User: A glutamate on one of the target's helices lies against both CDR1 and CDR3 of this nanobody. What holds the starting complex together?

The target, a GAF domain-containing protein from Actinomycetota: MSTPDADELLRQAVATLAVREDCAWAGIFFVEEDRLVLGPEAGTPDPGRRTTVPVVWRDTRVAELAADGAVDPADLETVAAEIADLCLVGWDTGGESWES

The starting nanobody, numbered sequentially rather than by an antibody scheme: EVQLVESGGGLVQPGGSLRLSCTTSTSLIFLYDLGWYRQAPGKQRELVASIDYDGDTEYADSMKGRFTISRDNARNTVFLEMNNLTTEDTAVYYCNADRVIPLRGYYDYWGQGTQVTVSS

Computed backbone of the complex, before any changes:
């Protein structure tokens, strides 16, 4: 398999958010069965200032993207949409092509 | 949706140089393979240069040694440096971004183009 490492790309995504002046911390919580499990994260958590948006692929919530600080939820939604397919790494797709 | 905007085109004399820039609306340009294409009137769009997410480059044979593609992921920007231009380089130049995984090729985005005219 010569594809890029999705986990590394997701770590870069949260790191990119965490370097923003309005963002102290960012993290991705993956949906695993009935639970949310924290995966990649960057920065220093400040949970009292947390904004969370769903990460949705084809009408299914596959993760949640969170940021602490004053990040505009619309900016988080844009990032969530852009990384949604990367959050499928742990999902059972059967090795089939991912179509819209 | 990712939007791409090219700039840096214009009129230049043969032998001259231009540097094209393409700014993107994504804050996550590292998710993309990037490229420059061009289209002259009456011709098909053709690859000029590409640079993948790892920084590996590819050039069309006719551009060898004259053009350089580069990416600045911190600024979400891709560049094309064009040297020793000839009238045959006259075309509209388009920026392209192609998602790497898992749907490589499925999220193929194009800019509106920037005109390059090489004329005496």
């Amino acid at each position: 398999m010569s594809t890029p490492d999705a986990d590394e790309l997701l770590r870069q995504a949260v790191a990119t958010l965490a370097v923003r002046e309005d963002c102290a911390w960012a993290g991705i919580f993956f949906v695993e069965e009935d639970r949310l499990v924290l995966g990649p994260e960057a920065g220093t958590p400040d949970p009292g200032r947390r904004t969370t948006v769903p990460v949705v692929w084809r009408d299914t919530r596959v993760a949640e993207l969170a940021a602490d600080g004053a990040v505009d939820p619309a900016d988080l939604e844009t990032v969530a949409a852009e990384i949604a397919d990367l959050c499928l790494v742990g999902w059972d797709t059967g090795g089939e092509s991912w179509e819209s | 949706e990712v939007q791409l905007v090219e700039s840096g085109g214009g009129l230049v004399q043969p032998g001259g140089s231009l540097r094209l820039s393409c700014t993107t609306s994504t804050s996550l340009i590292f998710l993309y393979d990037l490229g420059w294409y061009r289209q002259a009137p009456g011709k098909q769009r053709e690859l000029v240069a590409s640079i993948d997410y790892d920084g590996d480059t590819e050039y069309a044979d006719s551009m060898k040694g004259r053009f350089t593609i580069s990416r600045d992921n911190a600024r979400n920007t891709v560049f094309l440096e064009m040297n020793n231009l000839t009238t045959e380089d006259t075309a509209v130049y388009y920026c392209n971004a192609d998602r790497v995984i898992p749907l490589r090729g499925y999220y193929d985005y194009w800019g509106q183009g920037t005109q390059v005219t090489v004329s005496s």

Reply: All structures and outcomes here are computed predictions, not laboratory measurements. That glutamate, the target's Glu82, accepts hydrogen bonds from the binder's Thr26 and Tyr32. The binder's Arg99 bonds to its backbone and forms a salt bridge with target Asp85. Nearby, binder Leu28, Phe30, Leu31 and Ile101 cover a largely nonpolar patch around target Leu9 and Ala13.

User: What does leucine 28 to phenylalanine do in CDR1?

Reply: Predicted affinity decreases. The ring keeps leucine's contacts with target Ala13 and Thr16, but trades Glu82 for Val79 and Ile83. Binder Tyr32 also loses its hydrogen bond to Glu82, so the added bulk may disturb the loop.

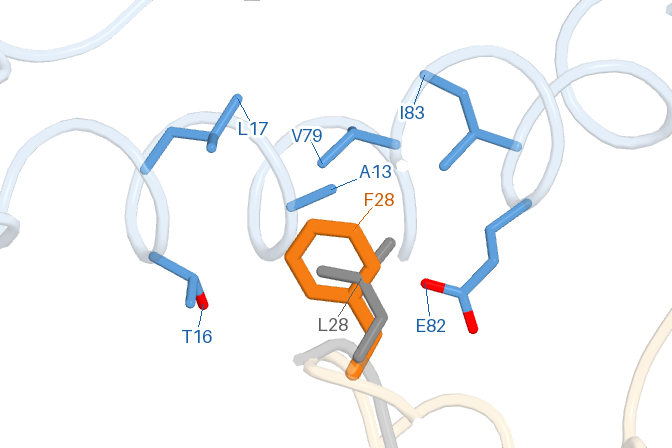
Leucine 28 to phenylalanine near target Ala13, Thr16, Val79, Glu82 and Ile83, with the old side chain gray, the new one orange and target residues blue. These views use one predicted model apiece and draw its polar contacts as dashes; the text counts only contacts that most of the models share.

User: And tyrosine 53 to phenylalanine, arginine 99 to proline and proline 102 to leucine?

Reply: Computed binding goes down sharply, and no reliable pose emerges. Binder Tyr53 rests on target Pro4, while Pro102 only grazes target Asp85. Proline cannot replace Arg99's salt bridge, a plausible cause that this trial doesn't isolate.

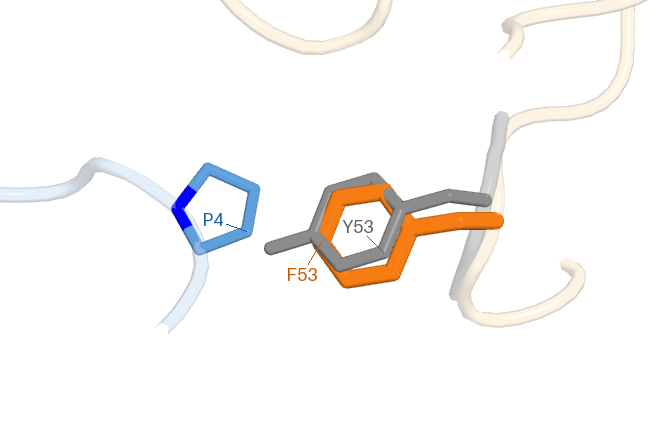
Tyrosine 53 to phenylalanine by target Pro4, overlaid on the earlier pose.

User: What about threonine 26 to histidine, leucine 28 to phenylalanine and isoleucine 101 to methionine?

Reply: The variant is far inferior by the score, and its placement is uncertain. It repeats the phenylalanine substitution while altering a hydrogen-bond partner of target Glu82 and the side chain covering target Pro4, Leu9 and Leu86.

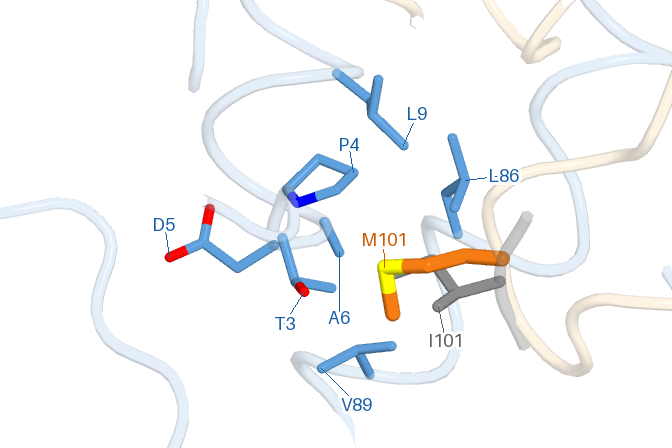
Isoleucine 101 to methionine near target Pro4, Leu9 and Leu86.

User: How does valine 100 to asparagine fare in CDR3?

Reply: It underperforms in silico, with no dependable pose. Valine sits against target Pro4, whose nonpolar ring probably suits a polar amide less well.

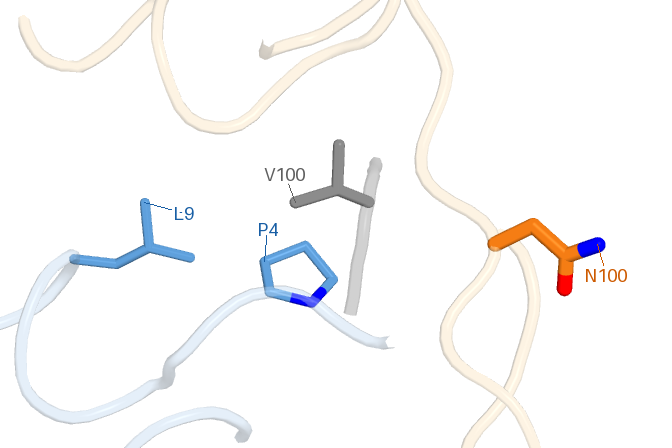
Valine 100 to asparagine by target Pro4 and Leu9, overlaid on the earlier pose.

User: Leucine 31 to threonine with isoleucine 101 to valine?

Reply: The pair is computed to be strongly unfavorable, leaving the binding mode unresolved. Both original side chains touch target Leu9, and shortening them may leave it poorly covered.

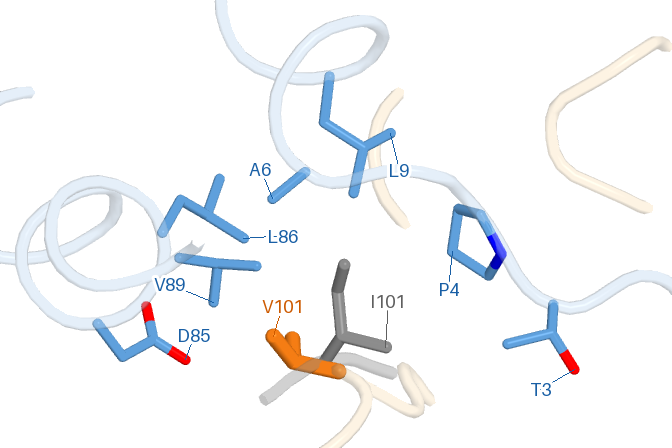
Isoleucine 101 to valine near target Pro4, Leu9 and Leu86.

User: What happens with phenylalanine 30 to tryptophan?

Reply: Predicted affinity decreases steeply, and the pose becomes unreliable. Phenylalanine lies along target Leu9, Gln12 and Ala13, where the larger indole may not fit.

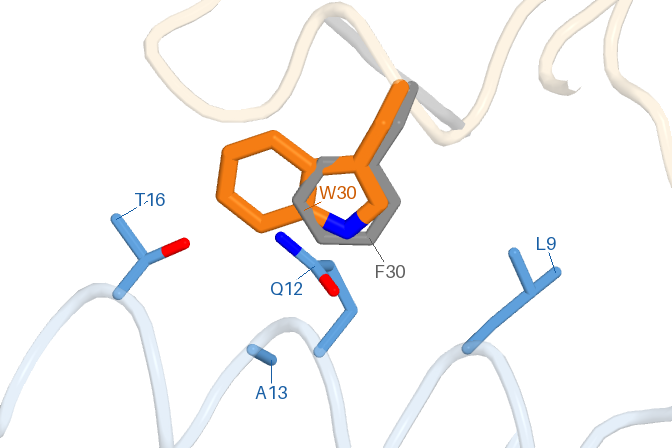
Phenylalanine 30 to tryptophan beside target Leu9, Gln12, Ala13 and Thr16.

User: And isoleucine 101 to leucine with tyrosine 107 to proline?

Reply: Computed binding goes up, making this the best design so far. Binder Leu101 keeps target Leu9 and Leu86, and exchanges Pro4 for Thr3, Asp5, Ala6 and Trp98. Binder Leu103 gains a backbone hydrogen bond to target Asp85, though Phe30 slips off Leu9. Tyr107 hardly touches the target and proline makes no lasting contact, but it could shape the loop, so neither substitution earns sole credit.

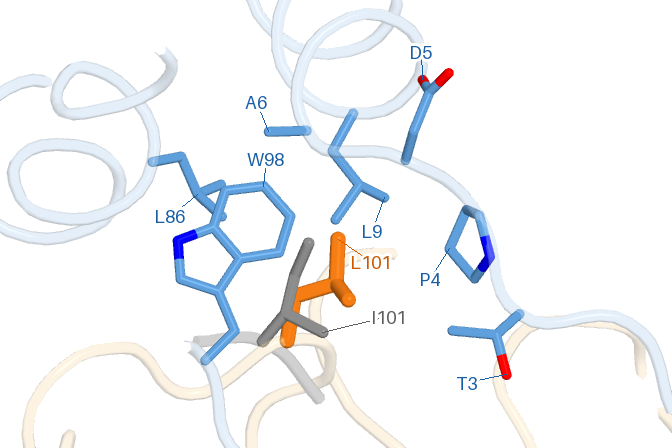
Isoleucine 101 to leucine among target Pro4, Ala6, Leu9, Leu86 and Trp98.

User: On that design, what does proline 102 to glycine do?

Reply: It is superior by the score and is carried forward. Proline leans on target Glu99, whereas glycine forms a backbone-to-backbone hydrogen bond with it. Glycine's flexibility and its amide hydrogen, which proline lacks, may allow this. Binder Arg104 also gains a salt bridge to Glu99 and a backbone bond to target Ser97.

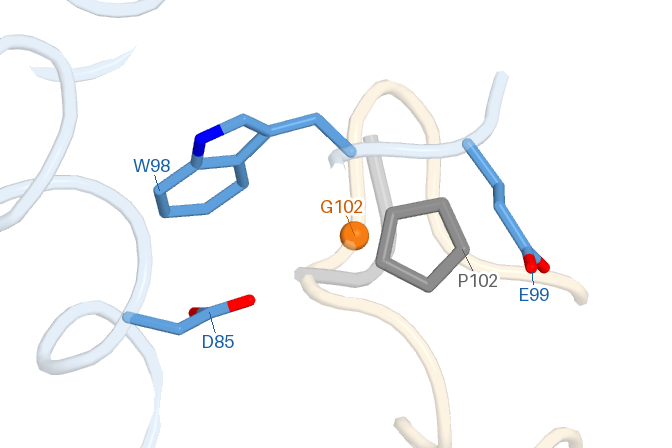
Proline 102 to glycine near target Asp85, Trp98 and Glu99.

User: What about arginine 104 to glycine?

Reply: Predicted affinity decreases, so arginine stays. Its bonds to target Ser97 and Glu99 vanish, and glycine merely brushes target Trp57 and Arg58. Binder Gly102 also loses its backbone bond, suggesting that in this design the arginine helps hold the two loops together.

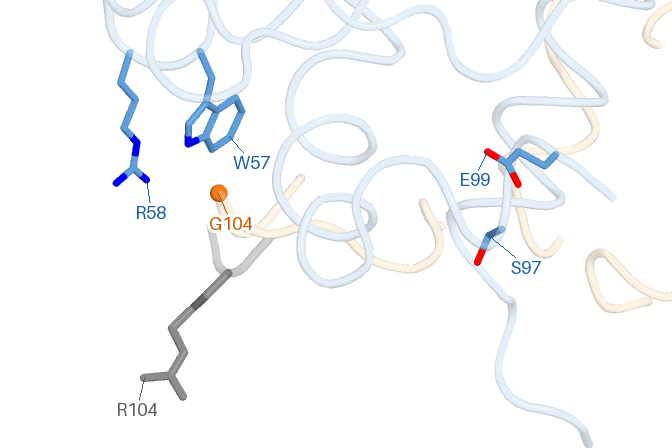
Arginine 104 to glycine with target Trp57, Arg58, Ser97 and Glu99.

User: Leucine 31 to tyrosine with leucine 101 to lysine?

Reply: This underperforms badly in silico and yields no trustworthy pose. Both leucines contact target Leu9. Lysine would bring a charge into nonpolar surroundings, and tyrosine may crowd them.

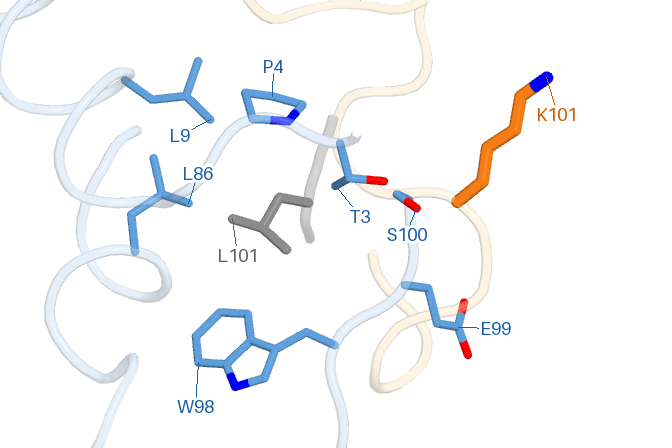
Leucine 101 to lysine near target Leu9, Leu86 and Trp98, overlaid on the earlier pose.

User: How about threonine 26 to asparagine with tyrosine 53 to asparagine?

Reply: Computed binding goes down a long way. Binder position 26 loses its hydrogen bond to target Glu82, and although Ser27 picks one up, Leu28 leaves target Ala13, Thr16 and Glu82. In CDR2, Asn53 scarcely reaches target Pro4 and lacks tyrosine's bond to the backbone of target Ser2.

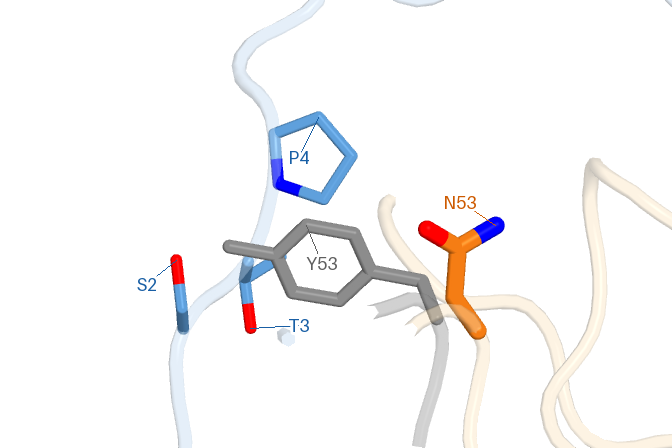
Tyrosine 53 to asparagine beside target Ser2, Thr3 and Pro4.

User: And leucine 31 to valine, tyrosine 53 to leucine and arginine 99 to lysine?

Reply: The set is far inferior by the score, without a settled pose. The original residues contact target Leu9, Pro4 and Asp85, respectively. Lysine keeps the charge but may not bridge Asp85 and the Glu82 backbone as arginine does, though any of these substitutions could be responsible.

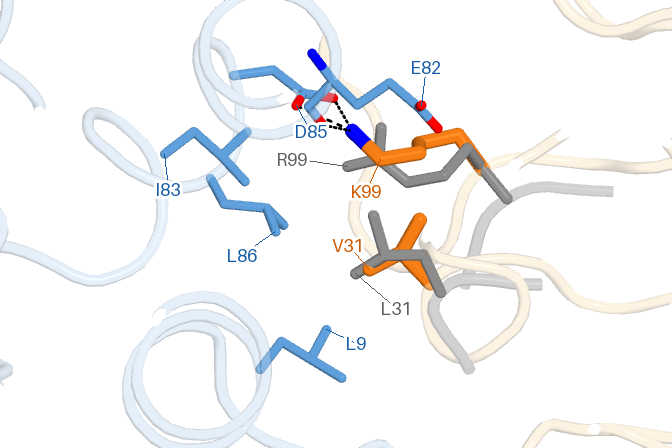
Arginine 99 to lysine and leucine 31 to valine near target Leu9, Glu82 and Asp85.

User: Phenylalanine 30 to threonine with arginine 99 to leucine?

Reply: Predicted affinity decreases greatly, and the model cannot place the binder with confidence. The pair removes both the ring on target Gln12 and Ala13 and the charge facing target Asp85.

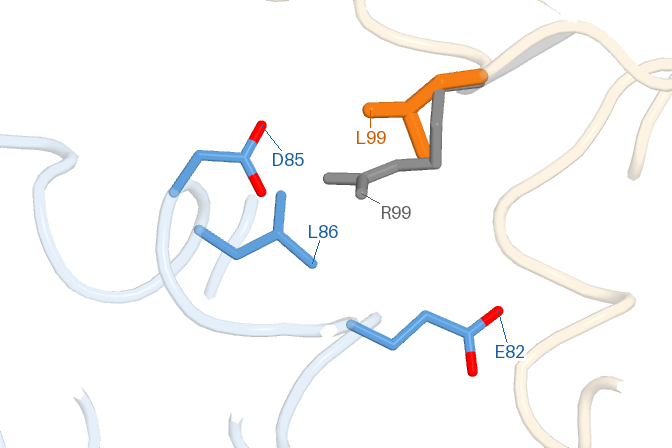
Arginine 99 to leucine by target Glu82, Asp85 and Leu86, overlaid on the earlier pose.

User: What of phenylalanine 30 to aspartate with leucine 101 to methionine?

Reply: These are computed to be highly unfavorable, with the pose in doubt. Aspartate replaces the ring on target Ala13 with a negative charge near an acidic surface. Methionine may match target Leu9 and Leu86 less closely than leucine does.

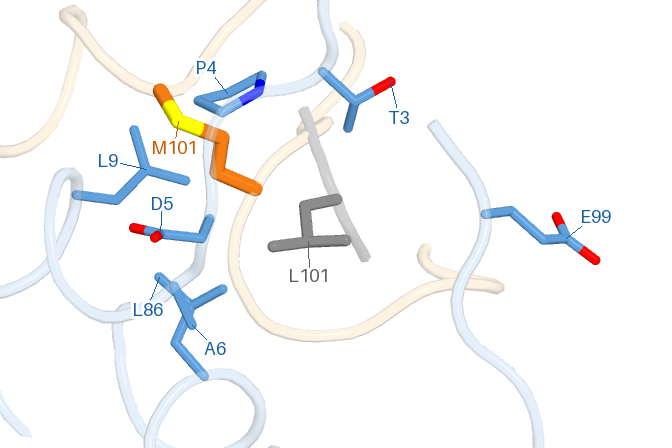
Leucine 101 to methionine near target Ala6, Leu9 and Leu86, overlaid on the earlier pose.

User: And arginine 99 to proline with glycine 102 to arginine?

Reply: The variant is inferior by the score. Binder Arg102 keeps the backbone bond to target Glu99 and adds a salt bridge there, but binder Arg104 loses its own. Binder Pro99 gives up target Glu82, Asp85 and Leu86, a loss that probably outweighs the gain.

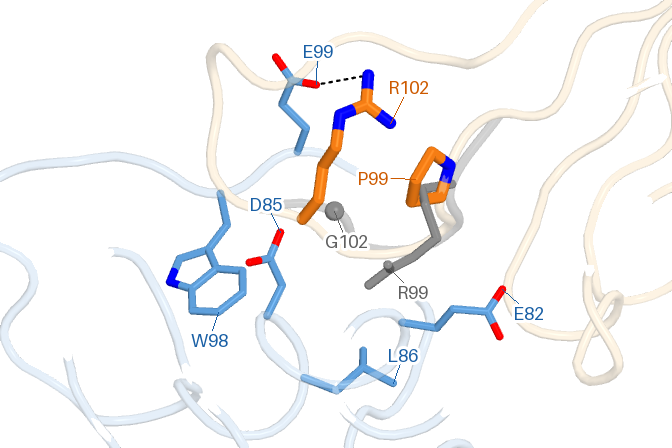
Glycine 102 to arginine and arginine 99 to proline with target Glu82, Asp85 and Glu99.

User: What about tyrosine 53 to histidine, aspartate 54 to asparagine and aspartate 98 to glutamate?

Reply: Together they outperform the best design so far in silico, and all are kept. Binder His53 preserves tyrosine's contacts with target Pro4 and Ser2. Binder Asn54, which can donate a hydrogen bond where aspartate cannot, now bonds to the Ser2 backbone. Binder position 98 has no stable target contact either way, and the individual contributions are unknown.

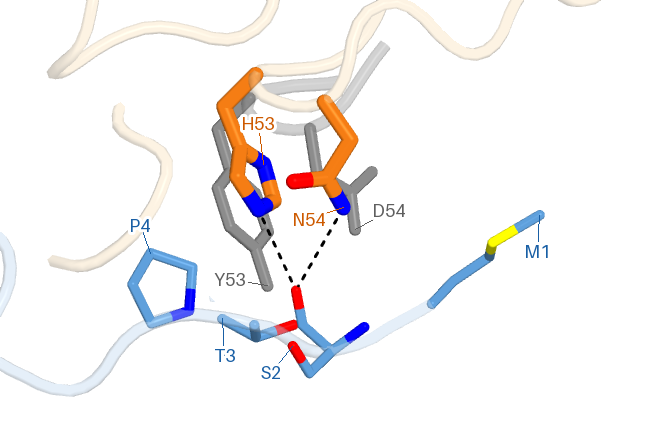
Tyrosine 53 to histidine and aspartate 54 to asparagine beside target Ser2 and Pro4.

User: Arginine 104 to glycine with tyrosine 106 to arginine?

Reply: Predicted affinity increases, and both are kept. Binder Gly104 loses the salt bridge to target Glu99 but retains the backbone bond to Ser97. Where tyrosine rests on target Asp85, Arg106 lies against target Glu99 and Ser100. Binder Phe30 and Val100 also gain contact with target Leu9. Since the glycine substitution alone is unfavorable in the earlier trial, Arg106 may take over the job of holding the target loop, although the intervening substitutions could matter too.

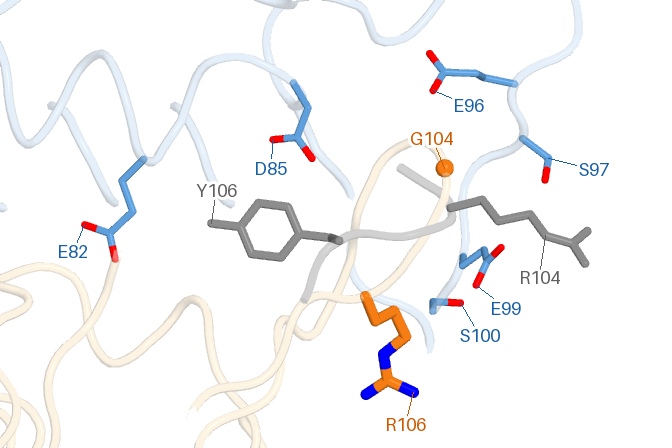
Arginine 104 to glycine and tyrosine 106 to arginine near target Asp85, Ser97, Glu99 and Ser100.

User: Which design is best overall?

Reply: This last one is far superior to the start by the score, with a confidently predicted interface. It carries His53, Asn54, Glu98, Leu101, Gly102, Gly104, Arg106 and Pro107, although the CDR2 bonds to target Ser2 do not appear in the final model.

Its sequence: EVQLVESGGGLVQPGGSLRLSCTTSTSLIFLYDLGWYRQAPGKQRELVASIDHNGDTEYADSMKGRFTISRDNARNTVFLEMNNLTTEDTAVYYCNAERVLGLGGRPDYWGQGTQVTVSS

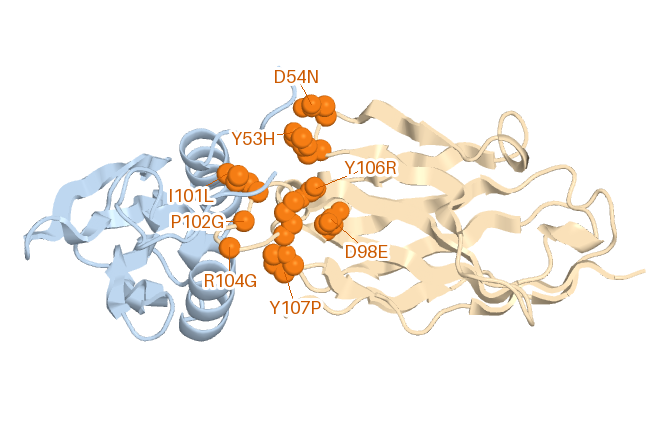
The final complex, with the target pale blue, the binder pale orange and side chains that differ from the start as orange spheres.

User: So what does this target want from a binder?

Reply: The predictions favor well-fitted nonpolar side chains over the target's Pro4, Leu9, Ala13 and Leu86: binder Leu28, Phe30, Leu31, Val100 and Leu101, with histidine or tyrosine at 53. Target Glu82 and Asp85 suit hydrogen-bond donors at binder 26 and 32 and arginine at 99, while binder Leu103 lies among target Trp57, Leu88 and Trp98. The target's C-terminal loop favors backbone pairing with binder Gly102 and position 104, with an arginine near its Glu99.

Avoid larger rings at binder 28 and 30, and asparagine at 100. Replacing Arg99, or shrinking or charging the nonpolar residues, also looks unfavorable, though that evidence comes from combined substitutions.